# Antibody side chains against a YtkA-like domain

The target is a YtkA-like domain-containing protein from Bacillaceae, its residues written without a prefix: MMIKGAETMKKQWTMMVMICALFLLGACGQQKQQNENAAPQPIEAQLTVPETAAVNEEVTFTTKVTQGEETVEDADEVQYEVWQEGKKEDSEMIEAEKDKEGNYIAKKAFTQDGIYQVQVHVTARGLHTMPKQPVTIGQPTDTTTTP

The starting Fv, with heavy (H:) and light (L:) chains each numbered sequentially, is: VH: DVQLQESGPSLVKPSQTLSLTCSVTGDYVALNSWSWIRKFPGNRLEYMGYVYPDDSKYYNPSLKSRISITRDTSKNQYYLDLNSVTTEDTATYYCANLTRPYWGQGTLVTVSA VL: DIVLTQSPATLSVTPGNSVSLSCRASQSVSRFLHWYQQKSHESPRLLIKFASKSESGIPSRFSGSGSGTDFTLSINSVETEDFGMYFCQQSKRRNPTFGGGTKLEIK

The two are predicted to dock like this:
């Protein structure tokens, strides 16, 4: 089941992922020996946030929740946690709403420029997953925190 | 059935570290978020902190210098350490998952000389 | 931190009567306000989440209302098993906080 990896090298990340996935899939199938009361299949939350937006522009956060090949439209809780980079103690929670396609969305307009983190908290099927993505609002004045 | 069970000492002396264990059955510590909450005499509840599936933590600022929450996912347990306790830390301590939700039955810890 | 002020501190009621418990937040929590019941020697029990959504298995005589800073838990026709403590809790901010509680007791 090896997909031709080397040729699709110039093919971006797909090739590297496929090679790693083959090893992981084989290992996952054989690792059942220590998980007889096996953990449930993981849930995944595919979080989409624009990379940039203007100050006061309404930004839409979108999350598709899956378990294996199943779309999860009955999550127990989906909330977005939002904070300015470096100020997580001041984060706020925004309740998600399900759209017509079964995705979980929220909308926010940011009133100050800066780099923000958007983290979706999904509780579904007894599991919790919480991916995050940054969004840059306006033109933050300083990024010299590198050193 | 999900069950949470607190265990640890019921009596701790001032200046010592209070250490509690939450044992979880019917759910997976590695795959959820888990909290510690306490109730003081007089029925005031205080949220102490939590740990996420990626092992990141949040601590109540009033406790931040004294609190540690850790996990051992191989034992399906998570822990509370509260350093430098005083008699004001006397309370019933609960482990909990607040989003499912589930609560342990609580354990009374008395801090006295 | 967001301070939640519950009133009254104690509420005496004859079974069969209806009551309302108040929770006021020091700043808006939108709908991120939850109500718990705690009876003697028991763990807290979630009744109402997100201001007005009943938790599964909660009797219909419990209802919640409000948004922003002012919230109410209503208990229609109080029953003897309803006596105990009631707490509100906010989850709008990262530091969740509880109200001071209302004790519901038999008159």
């Amino acid at each position: 089941m090896m997909i031709k990896g080397a040729e699709t090298m110039k093919k971006q990340w797909t090739m590297m992922v496929m090679i790693c996935a083959l090893f992981l899939l084989g290992a996952c199938g054989q690792q059942k020996q220590q998980n007889e009361n096996a953990a449930p299949q993981p849930i995944e939350a595919q979080l989409t946030v624009p990379e940039t937006a203007a100050v006061n522009e309404e930004v839409t956060f979108t999350t598709k929740v899956t378990q294996g090949e199943e779309t999860v439209e009955d999550a127990d809780e989906v909330q977005y946690e939002v904070w300015q980079e470096g100020k997580k103690e001041d984060s706020e929670m925004i309740e998600a709403e399900k759209d017509k396609e079964g995705n979980y969305i929220a909308k926010k307009a940011f009133t100050q420029d800066g780099i923000y983190q958007v983290q979706v908290h999904v509780t579904a099927r007894g599991l919790h997953t919480m991916p995050k993505q940054p969004v840059t609002i306006g033109q933050p004045t300083d990024t010299t925190t590198t050193p | 059935d999900v069950q949470l069970q607190e265990s640890g000492p019921s009596l701790v002396k001032p200046s010592q570290t209070l250490s509690l264990t939450c044992s979880v059955t019917g759910d997976y510590v590695a795959l959820n978020s888990w909290s510690w909450i306490r109730k003081f005499p007089g029925n005031r509840l205080e949220y102490m902190g939590y740990v996420y599936p990626d092992d990141s933590k949040y601590y109540n600022p009033s406790l931040k210098s004294r609190i540690s929450i850790t996990r051992d996912t191989s034992k399906n347990q998570y822990y509370l350490d509260l350093n430098s306790v005083t008699t004001e830390d006397t309370a019933t301590y609960y482990c909990a998952n607040l989003t499912r939700p589930y609560w342990g039955q609580g354990t009374l810890v008395t801090v006295s000389a | 931190d967001i301070v939640l002020t519950q009133s009254p501190a104690t509420l005496s009621v004859t079974p069969g009567n209806s009551v309302s418990l108040s929770c006021r937040a020091s700043q808006s929590v939108s709908r991120f306000l939850h109500w718990y019941q705690q009876k003697s020697h028991e763990s807290p029990r979630l009744l109402i989440k997100f201001a007005s959504k009943s938790e599964s298995g909660i009797p219909s005589r419990f209802s919640g209302s409000g948004s922003g800073t002012d919230f109410t838990l209503s208990i229609n026709s109080v029953e003897t098993e309803d006596f105990g403590m009631y707490f509100c809790q906010q989850s709008k901010r990262r530091n969740p906080t509880f109200g001071g509680g209302t004790k519901l007791e038999i008159k």

All structures here are modelled, and every effect on binding is a prediction drawn from them.

## CDR-H2 and the light-chain loops

Round 1 puts alanine in place of H:Asp54 and histidine in place of L:Phe50, and the predicted change in binding is a decrease. The original side chains rest against Met130 and Gln79, respectively. Smaller ones may cover these spots less well, but the variant has no reliable pose to check. The starting design remains the parent sequence.

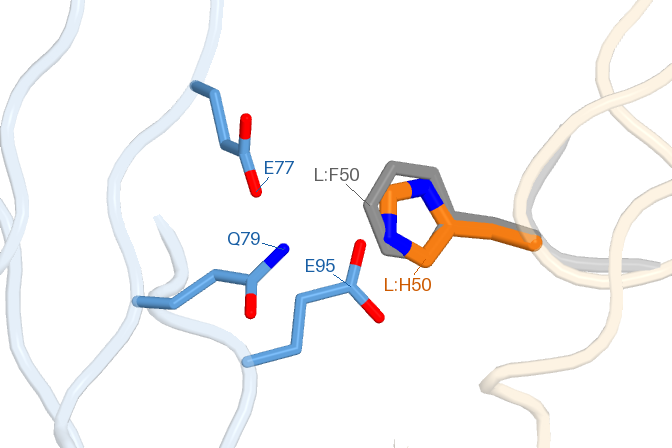
Histidine in place of L:Phe50, overlaid on the earlier pose near Glu77, Gln79 and Glu95, with the old side chain gray, the new one orange and target residues blue. In every panel, a dashed line is a polar contact in that particular model; only those that persist from model to model count as bonds in the text.

Round 2 tries glutamate in place of H:Pro53 and lysine in place of L:Arg94: a probable improvement in the model. Proline only leans on His128, whereas glutamate hydrogen-bonds to it and reaches Met130. In CDR-L3, arginine sits near the similarly charged Lys88, while lysine hydrogen-bonds to Ser91 and the Glu89 backbone. The pose shifts too, loosening CDR-H1 and bringing L:Ser30 to Glu95. Either replacement could be responsible, and both enter the parent sequence.

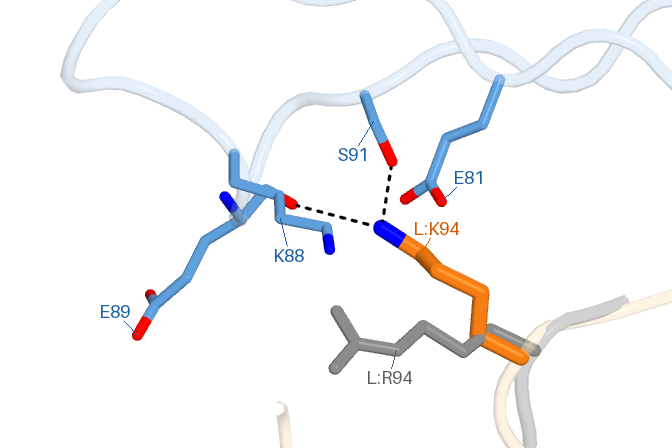
Lysine in place of L:Arg94 near Glu81, Lys88, Glu89 and Ser91, with the earlier binder overlaid on the new pose.

In round 3, phenylalanine in place of H:Tyr28 with arginine in place of L:Lys94 is predicted to be highly detrimental. Neither ring at H:28 touches the target consistently. Arginine gains a salt bridge to Glu81, but gives up lysine's hydrogen bonds and again sits near Lys88, which looks like a poor trade. Neither replacement is kept.

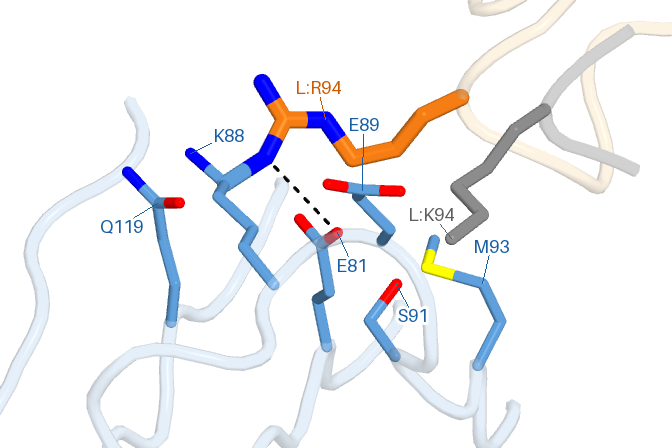
Arginine in place of L:Lys94, with Glu81, Lys88, Glu89 and Ser91.

Round 4 has phenylalanine in place of H:Tyr52 and leucine in place of H:Ser56, which on this prediction would weaken binding. Tyrosine lies against His121, His128 and Met130. Phenylalanine keeps Met130 but exchanges the histidines for Thr129, and the shifted pose loses the hydrogen bond from H:Glu53 to His128. H:56 only grazes the target either way, so the disturbed histidine contacts are the likelier cause. The parent sequence stands.

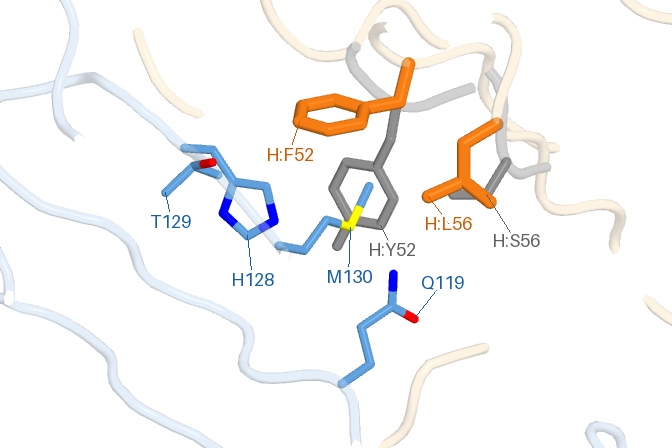
Phenylalanine in place of H:Tyr52 and leucine in place of H:Ser56 near Gln119, His128, Thr129 and Met130, with the earlier binder overlaid on the new pose.

## CDR-H3, CDR-L2 and their neighbours

Following round 5's asparagine in place of H:Tyr58 and methionine in place of H:Thr99, the modelled complex is much less stable. Tyrosine's hydrogen bond to Lys88 disappears, perhaps beyond asparagine's reach. Threonine fits against Gly126 and Leu127, while the longer methionine meets His128. The pose moves and L:Lys94 lets go of Ser91. Both replacements are dropped.

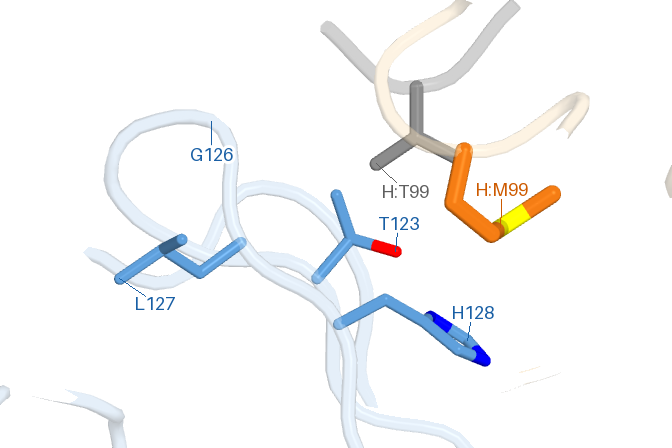
Methionine in place of H:Thr99, with Thr123, Gly126, Leu127 and His128.

Round 6, proline in place of L:Phe50 with glutamate in place of L:Ser91, is computed to be very unfavorable for binding. Proline removes the aromatic ring now covering Asp76 and Glu77. Glutamate adds negative charge near this acidic surface, where serine merely brushes Gln79. Both are plausible problems, though no dependable pose emerges, and the pair is discarded.

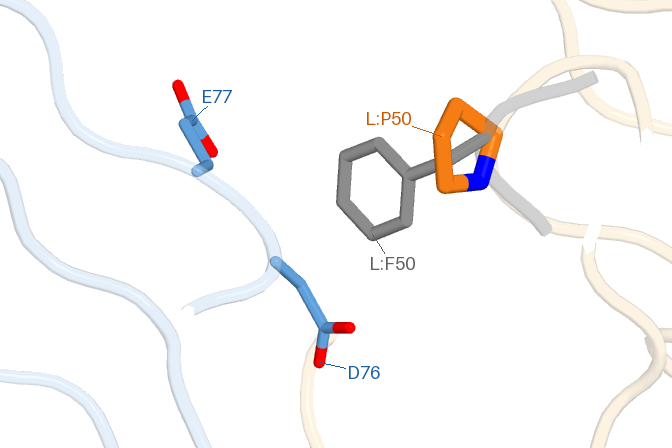
Proline in place of L:Phe50, overlaid on the earlier pose beside Asp76 and Glu77.

For round 7, isoleucine in place of H:Val29 and leucine in place of H:Arg100, the predicted change in binding is a large decrease. H:29 has no lasting contact in either form, and leucine touches Gly126 as arginine does. The antibody adopts a different pose, which these local contacts do not explain. The parent sequence is unchanged.

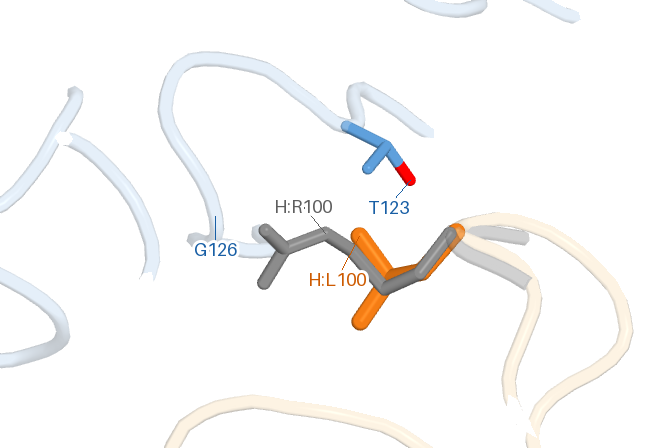
Leucine in place of H:Arg100 near Thr123 and Gly126, with the earlier binder overlaid on the new pose.

Round 8 brings leucine in place of H:Tyr52 and phenylalanine in place of L:Lys53: a probable impairment in the model. Leucine retains Met130 but, like phenylalanine at H:52, misses His121 and His128. Hydrophobicity alone seems insufficient there. In CDR-L2, the salt bridge to Asp76 goes and the new ring finds no partner. Neither carries forward.

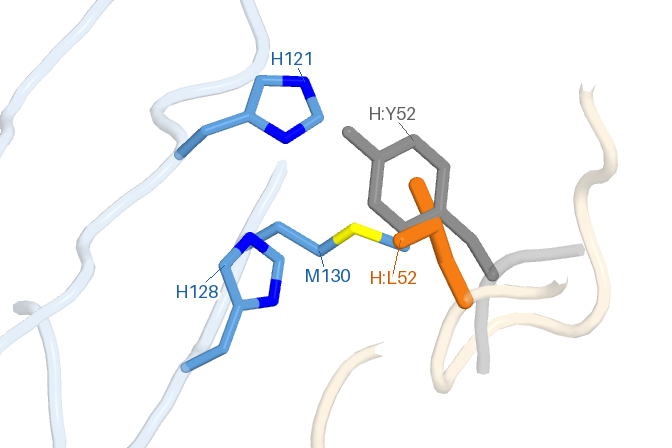
Leucine in place of H:Tyr52, with His121, His128 and Met130.

In round 9, serine in place of H:Asn32 with asparagine in place of L:Lys94 is expected to be severely detrimental to binding. H:Asn32 only skims Gly126 and His128, so it has little to lose directly. At L:94, a short neutral side chain may be unable to reproduce lysine's bonds to Ser91 and the Glu89 backbone. Without a trustworthy pose that remains a guess. Both are set aside.

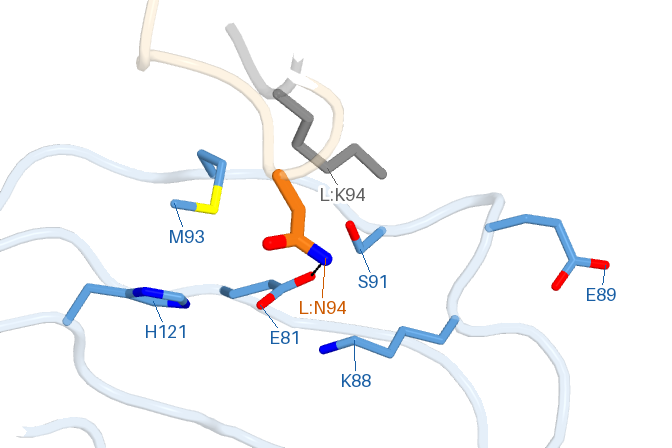
Asparagine in place of L:Lys94, with Glu81, Lys88, Glu89 and Ser91.

## CDR-H1 and the light-chain charges

Round 10 uses glutamate in place of H:Tyr28 and leucine in place of L:Arg31, which on this prediction would leave binding about the same. H:28 still has no stable partner. Leucine forfeits arginine's salt bridge to Glu95, suggesting that this bridge is dispensable, perhaps because L:Ser30 also engages Glu95. The parent sequence is retained.

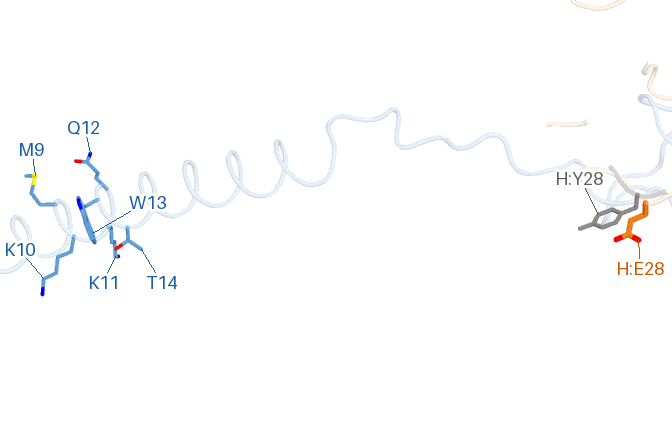
Glutamate in place of H:Tyr28, with target residues Met9 through Thr14.

After round 11's leucine in place of H:Asp27 and arginine in place of L:Lys53, the complex is predicted to be far less stable. H:Asp27 has no regular target contact, and arginine preserves the charge that pairs with Asp76. The old contacts therefore offer little explanation, and the variant cannot be placed with confidence. Neither replacement stays.

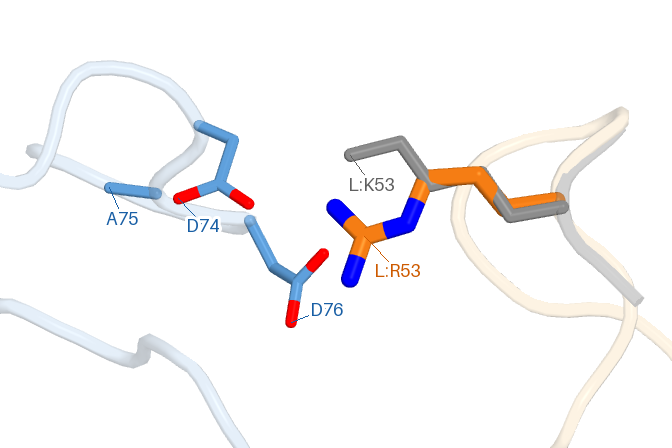
Arginine in place of L:Lys53, overlaid on the earlier pose near Asp74, Ala75 and Asp76.

Round 12, lysine in place of H:Arg100 with glycine in place of L:Arg93, is computed to be favorable for binding. Lysine only brushes Gly126 and Leu127, where arginine rests on Gly126. L:Arg93 has no consistent partner in the parent sequence, and glycine comes lightly against Gln79 and Met93. Elsewhere, L:Lys94 gains Met93 and H:Tyr58 gains Glu81, although L:Arg31 loses its bridge to Glu95. Glycine may let CDR-L3 settle closer, but its effect is not isolated. Both join the parent sequence.

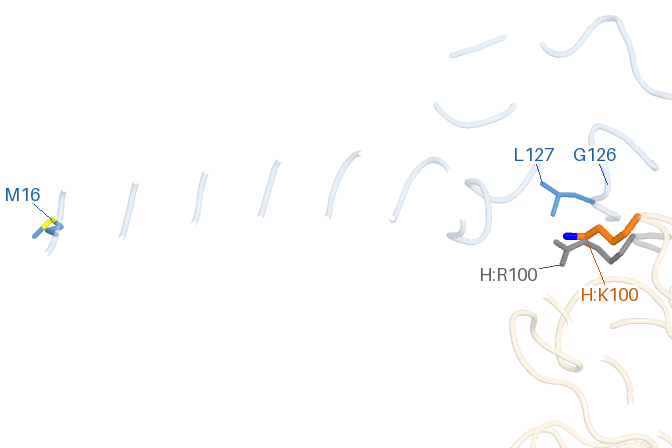
Lysine in place of H:Arg100, with Met16, Gly126 and Leu127.

## The aromatic contacts and surrounding loops

With round 13's tryptophan in place of H:Asn32 and isoleucine in place of L:Phe32, predicted binding shows a large decrease. Phenylalanine spans Glu77, Gln79 and Glu95, while isoleucine reaches only Gln79. The bulky tryptophan meets Leu127 instead of asparagine's current partner, His128. As the pose shifts, H:Tyr52 leaves both histidines and H:Glu53 loses its hydrogen bond. Both chains appear to fit less well, and the pair is dropped.

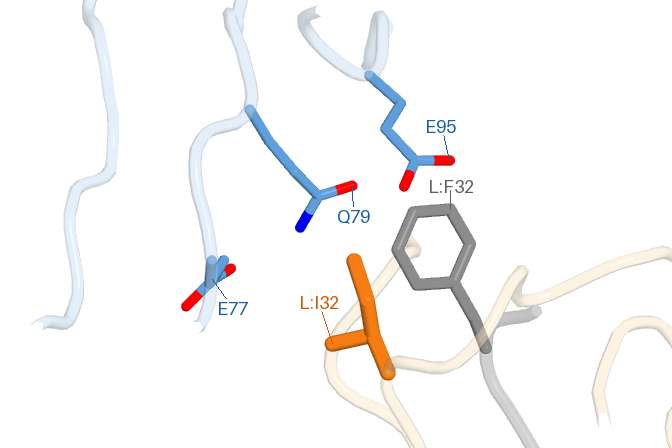
Isoleucine in place of L:Phe32, with Glu77, Gln79 and Glu95.

Round 14 tries threonine in place of L:Ser30 and tyrosine in place of L:Phe50: a probable improvement in modelled binding. Threonine keeps serine's hydrogen bond to Glu95. Tyrosine preserves the ring's contact with Asp76 and Glu77 and adds a hydrogen bond to Glu77. A hydroxyl suits a carboxylate partner, making this the more visible explanation, though threonine may contribute. The parent sequence takes both.

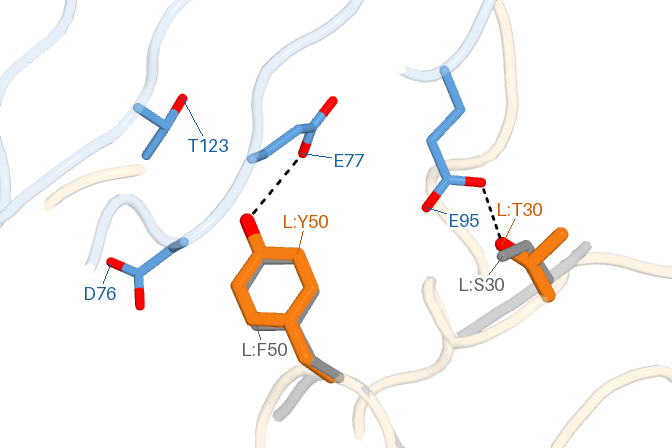
Tyrosine in place of L:Phe50 and threonine in place of L:Ser30, with Asp76, Glu77, Glu95 and Thr123.

In round 15, leucine in place of H:Tyr52 with asparagine in place of H:Asp54 is predicted to be strongly detrimental. Leucine again removes the ring that meets His121, His128 and Met130. Asparagine neutralizes an aspartate that hydrogen-bonds to Gln119 and touches Met130. No reliable pose shows which matters more, and neither is kept.

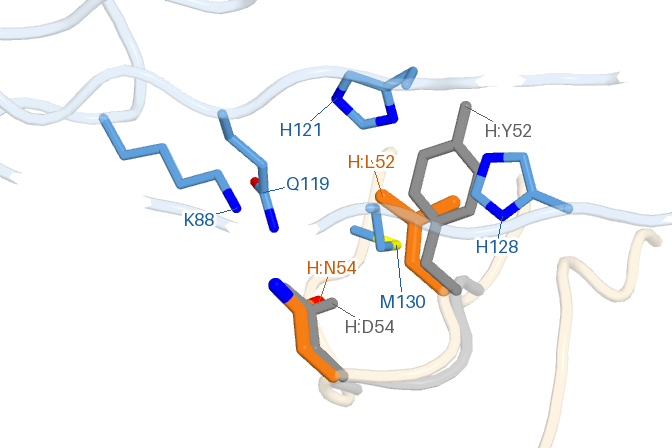
Leucine in place of H:Tyr52 and asparagine in place of H:Asp54, overlaid on the earlier pose near Gln119, His121, His128 and Met130.

Round 16 has arginine in place of both L:Tyr50 and L:Lys94, which on this prediction would make binding much weaker. L:Arg50 forms a salt bridge with Asp76 but abandons Glu77. L:Arg94 keeps the bonds to the Glu89 and Ser91 backbone, yet loses the Ser91 side chain and Met93. Other salt bridges appear while L:Lys92 loses its own to Glu95. Fit seems to matter more than added charge pairs, and the parent sequence stands.

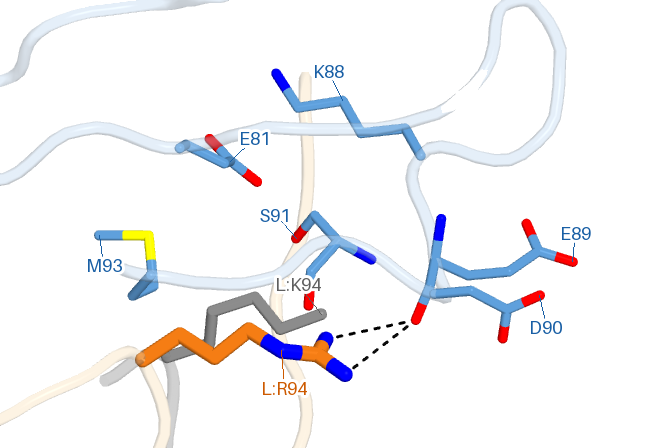
Arginine in place of L:Lys94, with Lys88, Glu89, Ser91 and Met93.

Following round 17's phenylalanine in place of L:Tyr50 and arginine in place of L:Gly93, the modelled complex is far less stable. Phenylalanine still covers Asp76 and Glu77 but cannot supply the hydrogen bond. Arginine finds no steady partner, and H:Tyr58 no longer rests on Glu81. This supports the tyrosine and glycine without separating their contributions, and both remain.

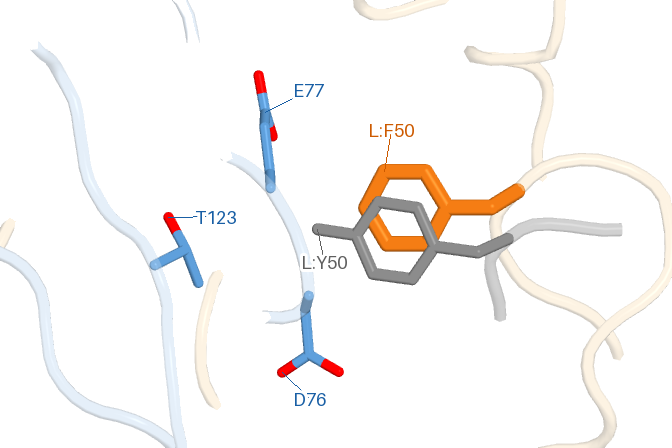
Phenylalanine in place of L:Tyr50, with Asp76, Glu77 and Thr123.

## The interface as a whole

The best design comes from round 14 and carries H:Glu53, H:Lys100, L:Thr30, L:Tyr50, L:Gly93 and L:Lys94. It is predicted to bind far better than the starting design, with moderate confidence in the interface.

Its sequence is: VH: DVQLQESGPSLVKPSQTLSLTCSVTGDYVALNSWSWIRKFPGNRLEYMGYVYEDDSKYYNPSLKSRISITRDTSKNQYYLDLNSVTTEDTATYYCANLTKPYWGQGTLVTVSA VL: DIVLTQSPATLSVTPGNSVSLSCRASQSVTRFLHWYQQKSHESPRLLIKYASKSESGIPSRFSGSGSGTDFTLSINSVETEDFGMYFCQQSKGKNPTFGGGTKLEIK

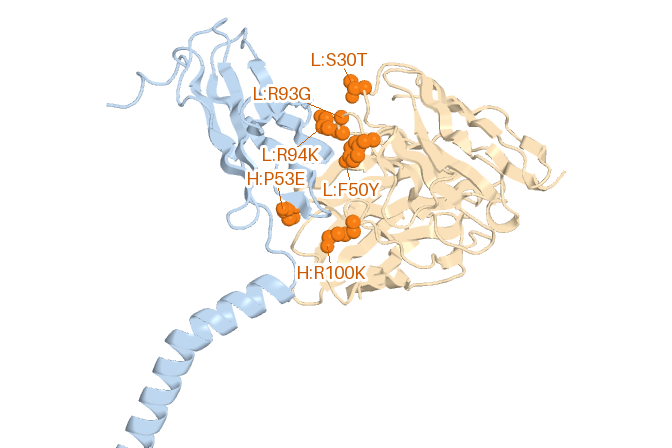
The whole final complex, with the target pale blue, the binder pale orange and side chains that differ from the start as orange spheres.

Since replacements come in pairs, individual preferences are inferences. Around His121, His128 and Met130, the predictions favor tyrosine at H:52, with H:Glu53 hydrogen-bonding to His128 and H:Asp54 to Gln119. H:Tyr58 reaches Glu81, while H:Thr99 and H:Lys100 rest against Gly126.

On the acidic surface of Asp76, Glu77 and Glu95, they favor aromatic rings and hydrogen-bond donors: L:Phe32, L:Tyr50 and L:Thr30, supported by salt bridges from L:Lys53 and L:Lys92. Beside the Glu89 to Ser91 loop, they favor glycine at L:93 and lysine at L:94.

The models argue against removing the rings at H:52, H:58, L:32 or L:50, and against adding bulk at H:32 or H:99. They also discourage treating arginine as interchangeable with lysine at L:53 or L:94, even on a surface this rich in acidic partners.